The target is alkylmercury lyase from Acidobacteriaceae.

Target sequence: MKLGNDQVEAQRLADVHAALIQQFLTAGYLPAMDRIASSLQITSLELIRRLQALADLHGLVLHPHATEPWVVHPFSTTPTLHYVEGSAHGWWAPCIWCALGVAQLAGGSVRIHTRVGAETDPTVVKVKDGVPLDAEGVFVHFSIPPRRAWDNVHQHCSLVLPFRSCSDIDQWCARHGQTYGEAVSLERTAALARRWYGPYARASWRKWTVEQAQQIFHESGLTSPFWELSGKGTY

Starting nanobody, numbered sequentially along the chain: QVQLVESGGGLVQVGGSLRLSCVVSGSISNIFIMGWYRQAPGKRREMVADIPFFGLTDYAGSVKGRFTISRDNAKKTSYLQMNNVKPEDTGVYYCRLLGLGSYWGQGTQVTVSS

Predicted starting complex, target first:
């Protein structure tokens, strides 16, 4: 059980995380690192320390060999396949699960611009207040099990893609040499995104423990062995 | 610089109501999250309610259904409506603001008497 200093540190990290999420939502992008540090009234070195600590607990991803945020889930700082169009801003998301997470956090009506299987067929997912409006017959394929996600979370996210049928998923897997993972309805994926990313904008945010992540999968109806997690600590 | 001023604290009877206000002044470009925390004597400061600019409000389990947080972004003000107060609600209530930085008010005393 951790007390005192760990709780203060955890809140410092949560404050940075919540500020970054709110910054994405209000402005559509992150400012340069020196601007972030100035606004937080901390040194650039202290900001770097906090970002590294967040990365170590899987609160965000830094660029390789760098100290700048690359992905602050559900947002990306660099272009991706998935563009979430809001009324005032738009955002890049690293996967369709994350794109539904952005929709949940932004609220209101948004459009997710993506492509079936990340191939030639463009598609738009309309979302109102976190609920997809035209979800029938749309599936999200998770290629890599969540227990292996953090082996390479960028790869994991890039392979979470929308499809129009299970047959399309099978053909896609054959074409690209991917193992069939699990197909989840768009509706269920949106419910997962609500439970997973809904709290991400709160100052009380903490990175999910393995136990909490497992419970969220269970509550979202994701109960097959594909969703079984292992280990202890933060997910 | 940035200052947070709480008002509305005081003595209230068990079962009664109070409304706390927090006004933000000074140069700040973004107010992402406004919140209320409290500290009883000998206890840790605890979150009571948070209201982000984007996303859902959050409440401590002990106040859910009795307290309501709201914000007026134009006036840079947050409110905590405390209904059906209990002796356990006694403490110093602190306003908090999270932009890219974090700021605290000086606190306002709430005392619930029987």
């Amino acid at each position: 059980m951790k007390l005192g200093n760990d709780q203060v540190e955890a809140q410092r990290l949560a404050d940075v995380h919540a500020a970054l999420i709110q910054q994405f939502l209000t402005a559509g992008y992150l400012p340069a690192m020196d601007r972030i540090a100035s606004s937080l009234q901390i040194t650039s070195l202290e900001l770097i320390r906090r970002l590294q600590a967040l990365a170590d607990l899987h609160g965000l991803v830094l660029h390789p060999h760098a100290t700048e945020p690359w992905v602050v889930h559900p947002f990306s700082t660099t272009p991706t396949l998935h563009y979430v169009e809001g009324s005032a801003h738009g955002w890049w998301a690293p996967c369709i699960w994350c794109a539904l997470g952005v929709a949940q956090l932004a609220g209101g009506s948004v459009r997710i611009h993506t492509r079936v299987g990340a191939e030639t067929d463009p598609t738009v997912v309309k979302v109102k207040d976190g609920v997809p409006l035209d979800a029938e017959g749309v599936f999200v394929h998770f290629s890599i099990p969540p227990r292996r996600a953090w082996d390479n979370v960028h790869q994991h996210c890039s392979l979470v893609l929308p499809f129009r049928s299970c047959s399309d998923i099978d053909q896609w897997c054959a074409r690209h040499g991917q193992t069939y993972g699990e197909a989840v309805s768009l509706e269920r994926t949106a419910a997962l995104a609500r439970r997973w990313y809904g709290p991400y904008a709160r100052a009380s945010w903490r990175k999910w423990t393995v136990e909490q992540a497992q419970q969220i999968f269970h509550e979202s109806g994701l109960t097959s062995p594909f969703w079984e997690l292992s280990g202890k600590g933060t997910y | 610089q940035v200052q947070l001023v709480e008002s509305g604290g005081g003595l209230v009877q068990v079962g009664g109501s109070l409304r706390l206000s927090c006004v933000v002044s000074g140069s700040i470009s973004n107010i992402f999250i406004m919140g209320w925390y409290r500290q009883a004597p000998g206890k840790r400061r605890e979150m009571v309610a948070d209201i982000p600019f984007f996303g859902l409000t959050d409440y401590a389990g002990s106040v859910k259904g009795r307290f309501t947080i709201s914000r007026d972004n134009a006036k840079k003000t947050s409110y905590l409506q405390m209904n059906n107060v209990k002796p356990e609600d006694t403490g110093v209530y602190y306003c908090r603001l999270l932009g890219l930085g974090s700021y605290w008010g000086q606190g306002t005393q709430v005392t619930v008497s029987s």

Every complex here is a computed model, and every binding outcome is a prediction rather than a measurement.

## Design 1: F54K + L100W

How would binding shift if the binder took on F54K + L100W? It is predicted to strengthen greatly.

In the binder's CDR3, Leu100 rests only against the target's Ser39. Trp100 keeps that contact and spreads across target Ala19, Leu20, Gln23, Pro31 and Ile36, a largely nonpolar patch suited to a broad indole ring. In CDR2, Lys54 retains Phe54's backbone hydrogen bond to target Gln22 and its contact with Leu25, but lets go of Thr26 and Ala106. Binder Phe32 also parts from target Thr26.

Tryptophan looks the likelier source of the gain, though the pair cannot be separated. Both substitutions carry forward in the current lead.

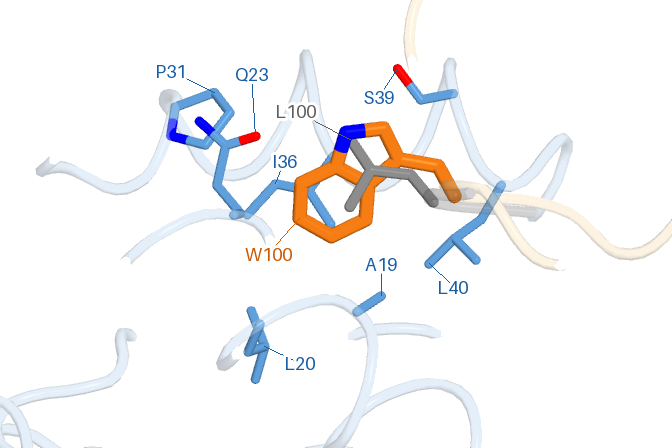
L100W, with the old side chain in gray, the new one in orange, and target residues including Leu20, Pro31, Ile36 and Ser39 in blue. The close-ups each come from a single predicted structure, whose polar contacts are dashed; the description keeps to bonds found in a majority of the models.

## Design 2: D50N + R96Y

Does D50N + R96Y help or harm? It harms predicted binding.

Arg96 in CDR3 forms a salt bridge with the target's Asp15, where Tyr96 offers only a hydrogen bond. In CDR2, Asp50 grazes target Ala203 and Ser204, while Asn50 brushes just Ala203, and binder Asp58 loses its hydrogen bond to Ser204. New contacts, from binder Leu98 to target Ala18 and binder Ser102 to target Asp15, do not compensate. Losing the charge pair is a plausible cause, and the current lead stays.

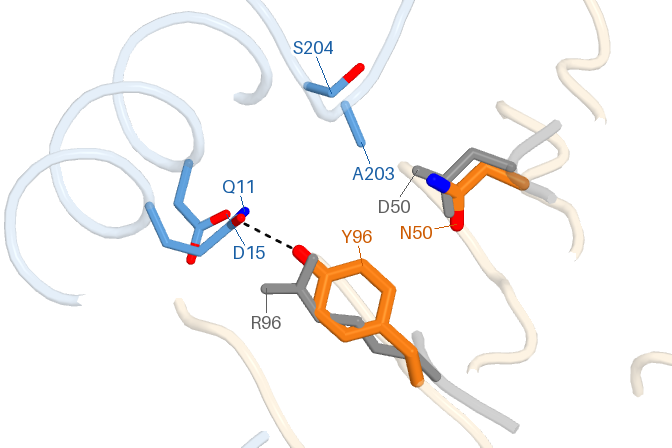
R96Y and D50N beside target Gln11, Asp15, Ala203 and Ser204.

## Design 3: I33V + F53T

What is the verdict on I33V + F53T? Favorable: predicted binding goes up.

Val33 in CDR1 sits against the target's Ala203, just as the larger Ile33 does. In CDR2, Phe53 leans on target Thr26, whereas Thr53 only skims Gln22 and Thr26. These contacts do not explain the improvement, though they suggest the extra bulk is dispensable. Both substitutions join F54K + L100W in the current lead.

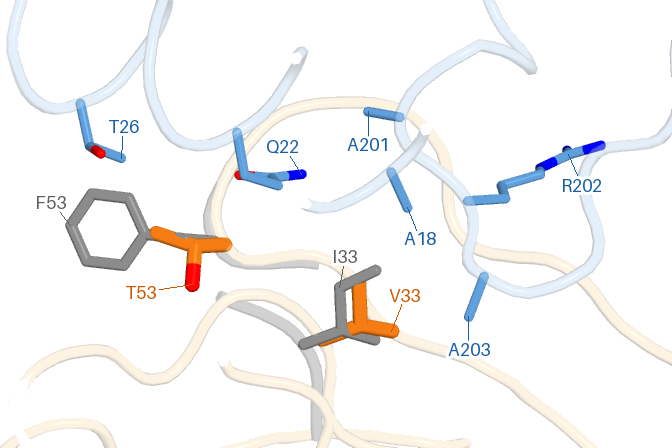
I33V and F53T with target residues including Gln22, Thr26 and Ala203.

## Design 4: T57Q + W100Y

Is T57Q + W100Y a gain, a loss or neutral? A large predicted loss.

In CDR2, Gln57 preserves Thr57's hydrogen bond to the target's Arg202, which comes from the binder's backbone. The current lead's Trp100 covers the target patch from Ala19 to Leu40, but Tyr100 holds only Ser39. A new backbone hydrogen bond between binder Gly101 and target Ser39 is not enough. Tyrosine's smaller, more polar ring seems unable to stand in for indole, and neither substitution is kept.

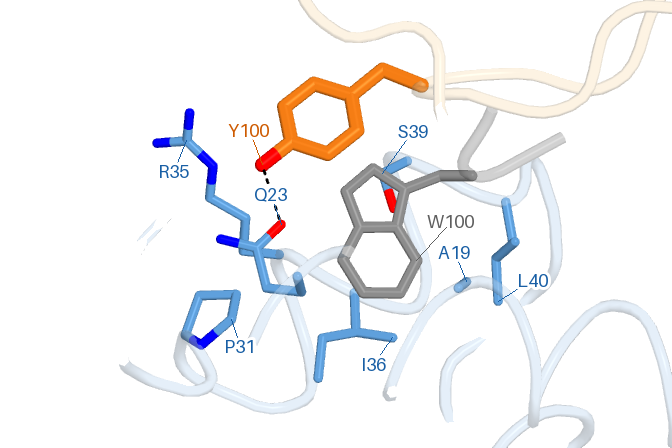
W100Y among target residues including Ala19, Gln23, Ile36, Ser39 and Leu40.

## Design 5: F32L + L98H

What would F32L + L98H do to binding? The prediction is a sharp weakening.

In the current lead, CDR1's Phe32 lies across the target's helical Ala19, Gln22 and Gln23, and CDR3's Leu98 rests on target Asp15. The substitutions remove a flat ring and put a polar side chain in place of a greasy one. Either could spoil the fit, but the variant has no reliable modeled position on the target, so its contacts are unknown. The current lead stands.

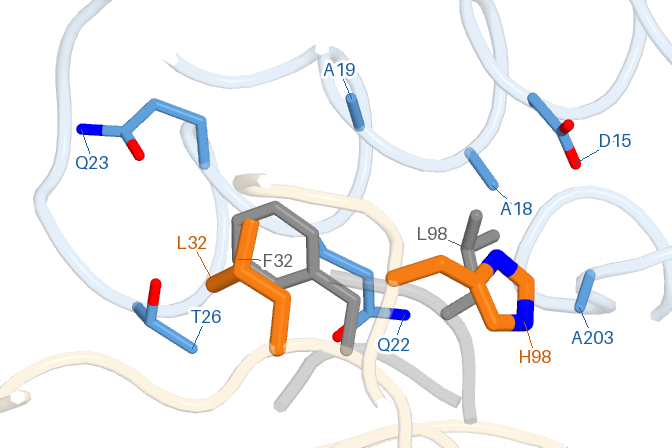
F32L and L98H with target residues including Asp15, Ala19, Gln22 and Gln23.

## Design 6: F32N + K54L

Put plainly, is F32N + K54L helpful or harmful? Very harmful to predicted binding.

Binder Asn32 is small and polar where Phe32 presents a broad face to the target helix. Binder Leu54 could in principle keep Lys54's backbone bond to target Gln22 and its packing against Leu25. That casts more suspicion on position 32, but no trustworthy complex emerges to confirm it. Both substitutions are dropped.

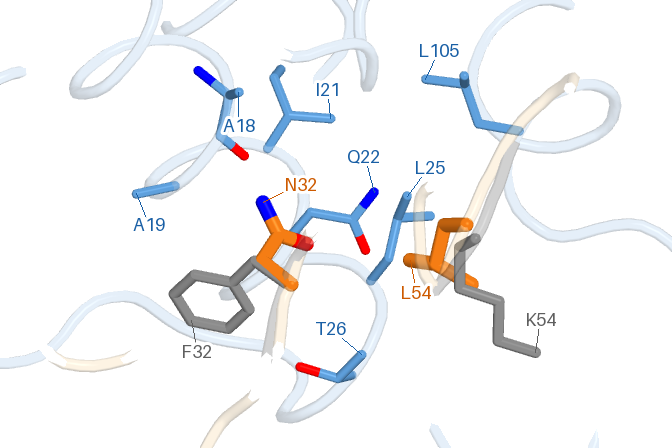
F32N and K54L laid onto the earlier design's pose, near target Ala19, Gln22 and Leu25.

## Design 7: D50Y + R96T

How should we judge D50Y + R96T? Strongly unfavorable: computed binding falls a long way.

In the current lead, Asp50 hydrogen-bonds to the backbone of target Ser204, and Arg96 pairs with target Asp15. Tyrosine may be too bulky for the first site, while short, uncharged threonine cannot form the salt bridge. The variant's placement is too uncertain to check either idea, and it goes no further.

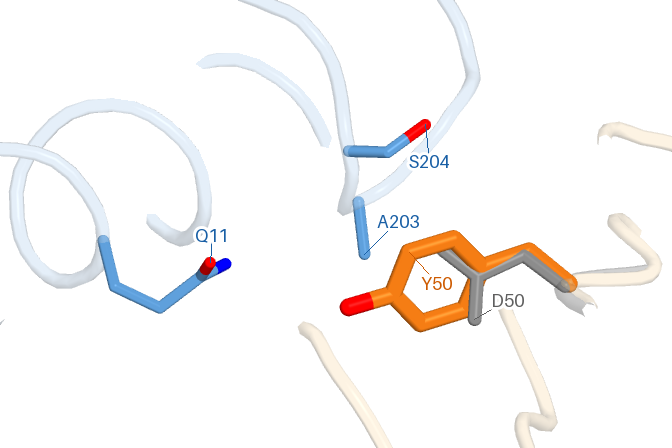
D50Y laid onto the earlier design's pose, with target Gln11, Ala203 and Ser204.

## Design 8: F32L + R96F

Gain, loss or no change for F32L + R96F? A heavy loss in predicted binding.

The binder again gives up Phe32's ring against target Ala19, Gln22 and Gln23. Its Phe96, meanwhile, can offer target Asp15 neither a charge nor a side-chain hydrogen bond. Both changes could contribute, although there is no dependable bound structure to inspect. The current lead is unchanged.

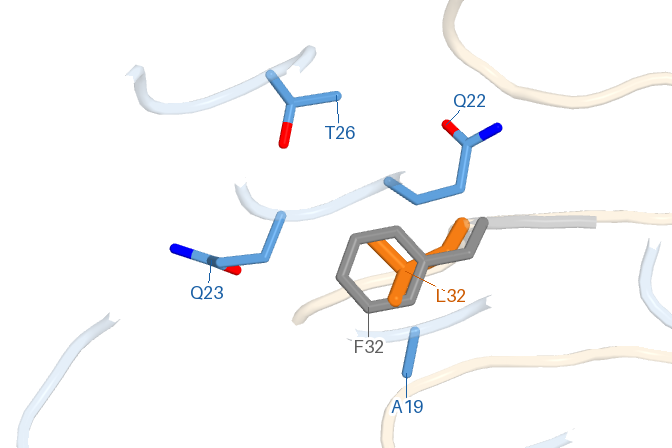
F32L beside target Ala19, Gln22, Gln23 and Thr26.

## Design 9: F32Y + K54F

Which way would binding move with F32Y + K54F? It is expected to weaken.

Locally, things look reasonable. Binder Tyr32 keeps Phe32's packing on target Ala19 and Gln22 and now hydrogen-bonds to Gln23. Binder Phe54 retains Lys54's contacts and adds packing on target Gln22. Elsewhere, binder Asp50 gains contacts with target Arg202 and Ser204, and binder Leu56 gains a backbone hydrogen bond with target Gly198.

However, the binder's Trp100 loses its hold on target Ala19, Leu20 and Gln23. That lost packing may outweigh the new polar bonds, a reason to look beyond the substituted residues. The pair is not adopted.

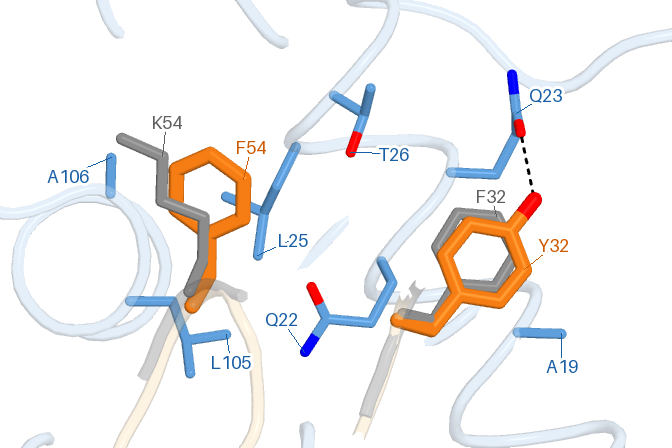
K54F and F32Y with target residues including Ala19, Gln22, Gln23 and Leu25.

## Design 10: P52L + G55Q

Does the binder benefit or suffer from P52L + G55Q? Its predicted binding suffers badly.

In CDR2, Pro52 nestles against the target's Ala201, and Gly55 lightly brushes target Leu105 and Ala201. Proline restricts a backbone, while glycine permits turns that other residues resist, so replacing both may reshape the loop. This remains an inference, since the variant finds no convincing placement. The current lead keeps both original residues.

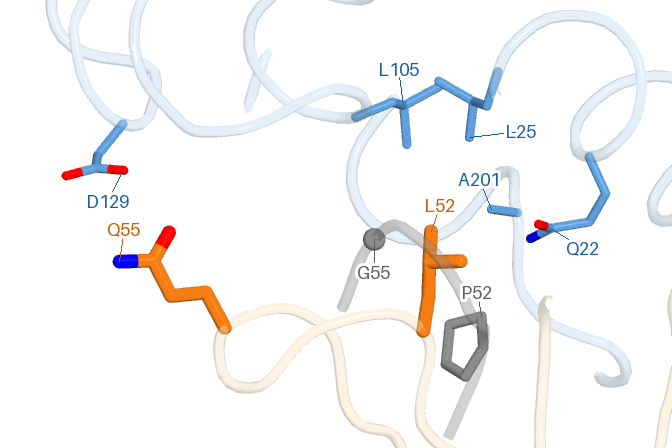
P52L and G55Q near target residues including Leu25, Leu105 and Ala201.

## Design 11: P52L + R96Y

What verdict does P52L + R96Y earn? Unfavorable, with a steep drop in predicted binding.

The binder trades away both the proline against target Ala201 and the arginine paired with target Asp15, and the resulting complex is too uncertain to read. R96Y comes with a milder loss in design 2, hinting that Leu52 adds damage, but the accompanying substitutions differ. Neither is carried forward.

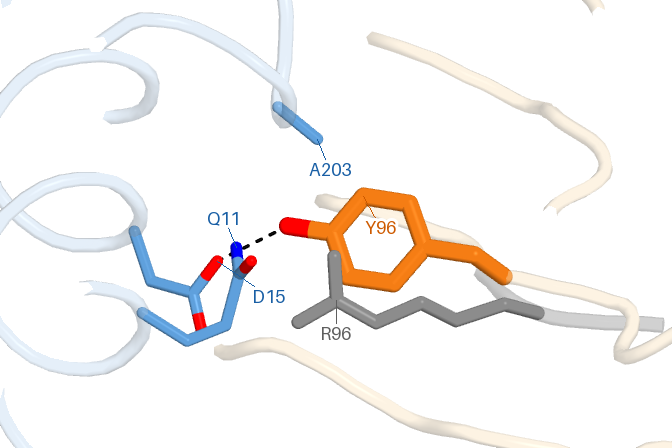
R96Y with target Gln11, Asp15 and Ala203.

## Design 12: T53Q + L98M

Does T53Q + L98M count as a gain, a loss or neutral? It is computed to be a large loss.

Binder Thr53 makes only glancing contact with target Gln22 and Thr26, and binder Leu98 sits against target Asp15. Both replacements are longer and more flexible but broadly similar in polarity. The old contacts do not explain so large a drop, and the new ones cannot be modeled with confidence. The current lead remains.

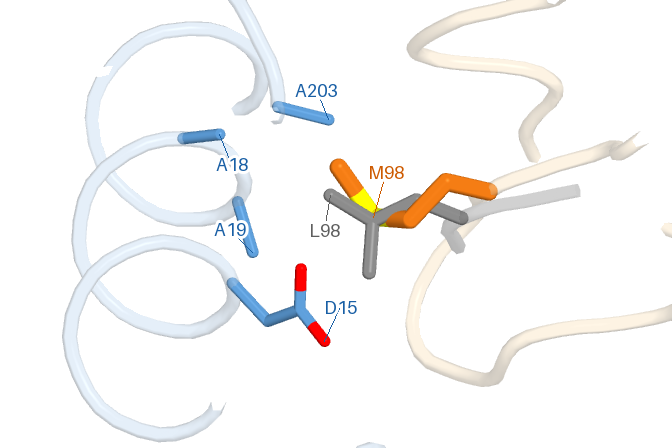
L98M beside target Asp15, Ala18, Ala19 and Ala203.

## Design 13: P52T + D58Y

How would binding respond to P52T + D58Y? It is predicted to become much weaker.

Asp58 in CDR2 packs against the target's Arg202, forms a salt bridge with it and hydrogen-bonds to target Ser204. Tyrosine removes that negative charge, while binder Thr52 lacks the rigid ring that meets target Ala201. Either might unsettle CDR2, but no credible bound arrangement is available to say which. Both are set aside.

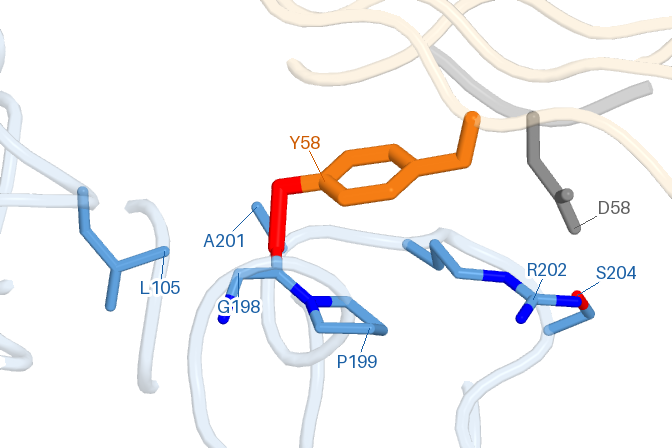
D58Y among target residues including Ala201, Arg202 and Ser204.

## Design 14: D50S + L56M

Is D50S + L56M a help or a hindrance? A major hindrance to modeled binding.

Binder Ser50 merely grazes target Ala203, losing Asp50's hydrogen bond to the Ser204 backbone. Binder Met56 still touches target Gly198, as Leu56 does, but the backbone hydrogen bonds from binder positions 56 and 57 to target Arg202 disappear. Side-chain changes apparently can disturb backbone bonding, perhaps by shifting how CDR2 sits. The current lead holds.

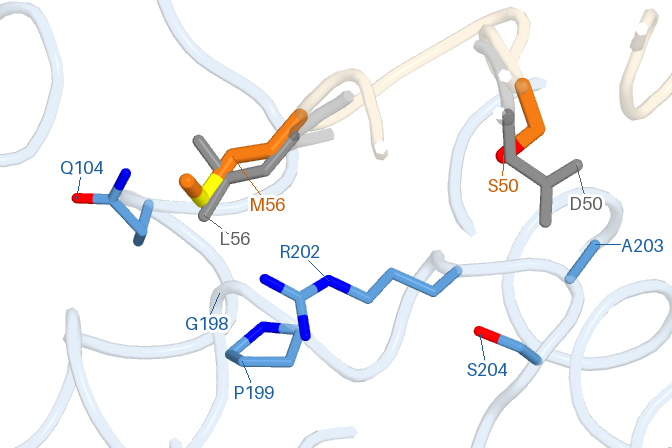
L56M and D50S with target residues including Gly198, Arg202, Ala203 and Ser204.

## Design 15: F32Y + W100L

How does F32Y + W100L rate? Very unfavorably: expected binding goes far down.

Binder Tyr32 adds a hydroxyl to the ring beside target Gln23, and binder position 100 reverts to the leucine that reaches only target Ser39 in the starting design. This variant cannot be placed reliably. Losing tryptophan's broad packing would fit designs 1 and 4, though Tyr32 may share the blame. Neither substitution is kept.

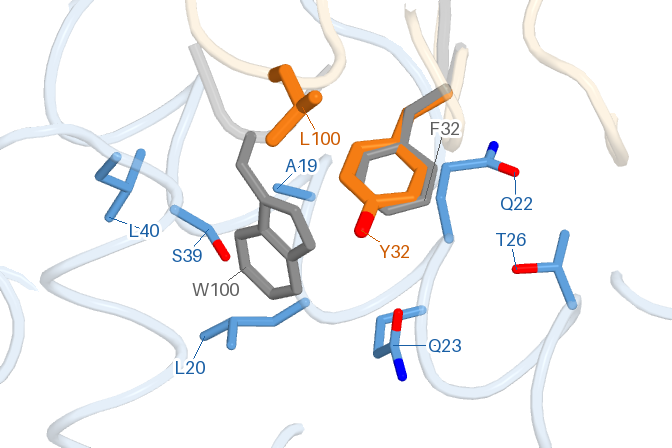
W100L and F32Y laid onto the earlier design's pose, near target Ala19, Leu20, Gln23 and Ser39.

## What this target wants

The best design overall is design 3, carrying I33V + F53T + F54K + L100W. Its interface is modeled with confidence, and it is predicted to bind far better than the starting nanobody.

Final sequence: QVQLVESGGGLVQVGGSLRLSCVVSGSISNIFVMGWYRQAPGKRREMVADIPTKGLTDYAGSVKGRFTISRDNAKKTSYLQMNNVKPEDTGVYYCRLLGWGSYWGQGTQVTVSS

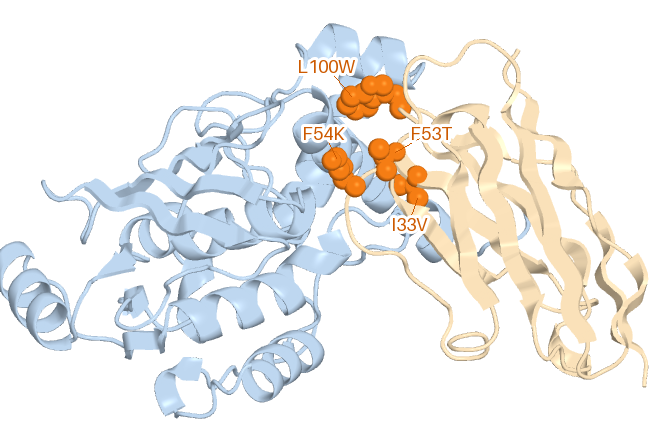
The whole final complex, with the target in pale blue, the binder in pale orange, and the I33V, F53T, F54K and L100W side chains as orange spheres.

The predictions favor tryptophan at binder position 100, spanning target Ala19, Leu20, Gln23, Pro31, Ile36, Ser39 and Leu40, a patch that leucine and tyrosine leave mostly uncovered. Along the target helix from Asp15 to Gln23, they favor the binder's flat Phe32 and nonpolar Leu98. Smaller side chains suffice at binder positions 33 and 53, and Lys54 preserves the backbone bond to target Gln22.

They also favor matched charges: binder Arg96 opposite target Asp15, and binder Asp58 opposite target Arg202. The binder's Asp50, Pro52, Leu56 and Thr57 hold CDR2 against the target stretch from Gly198 to Ser204, while framework Arg44, never varied, hydrogen-bonds to target Gln7.

Because substitutions always come in pairs here, each single-position preference is an inference. Taken together, the predictions argue against shrinking the binder's Trp100, replacing its Phe32 or Leu98, removing either salt bridge, or disturbing the residues that appear to shape and seat CDR2.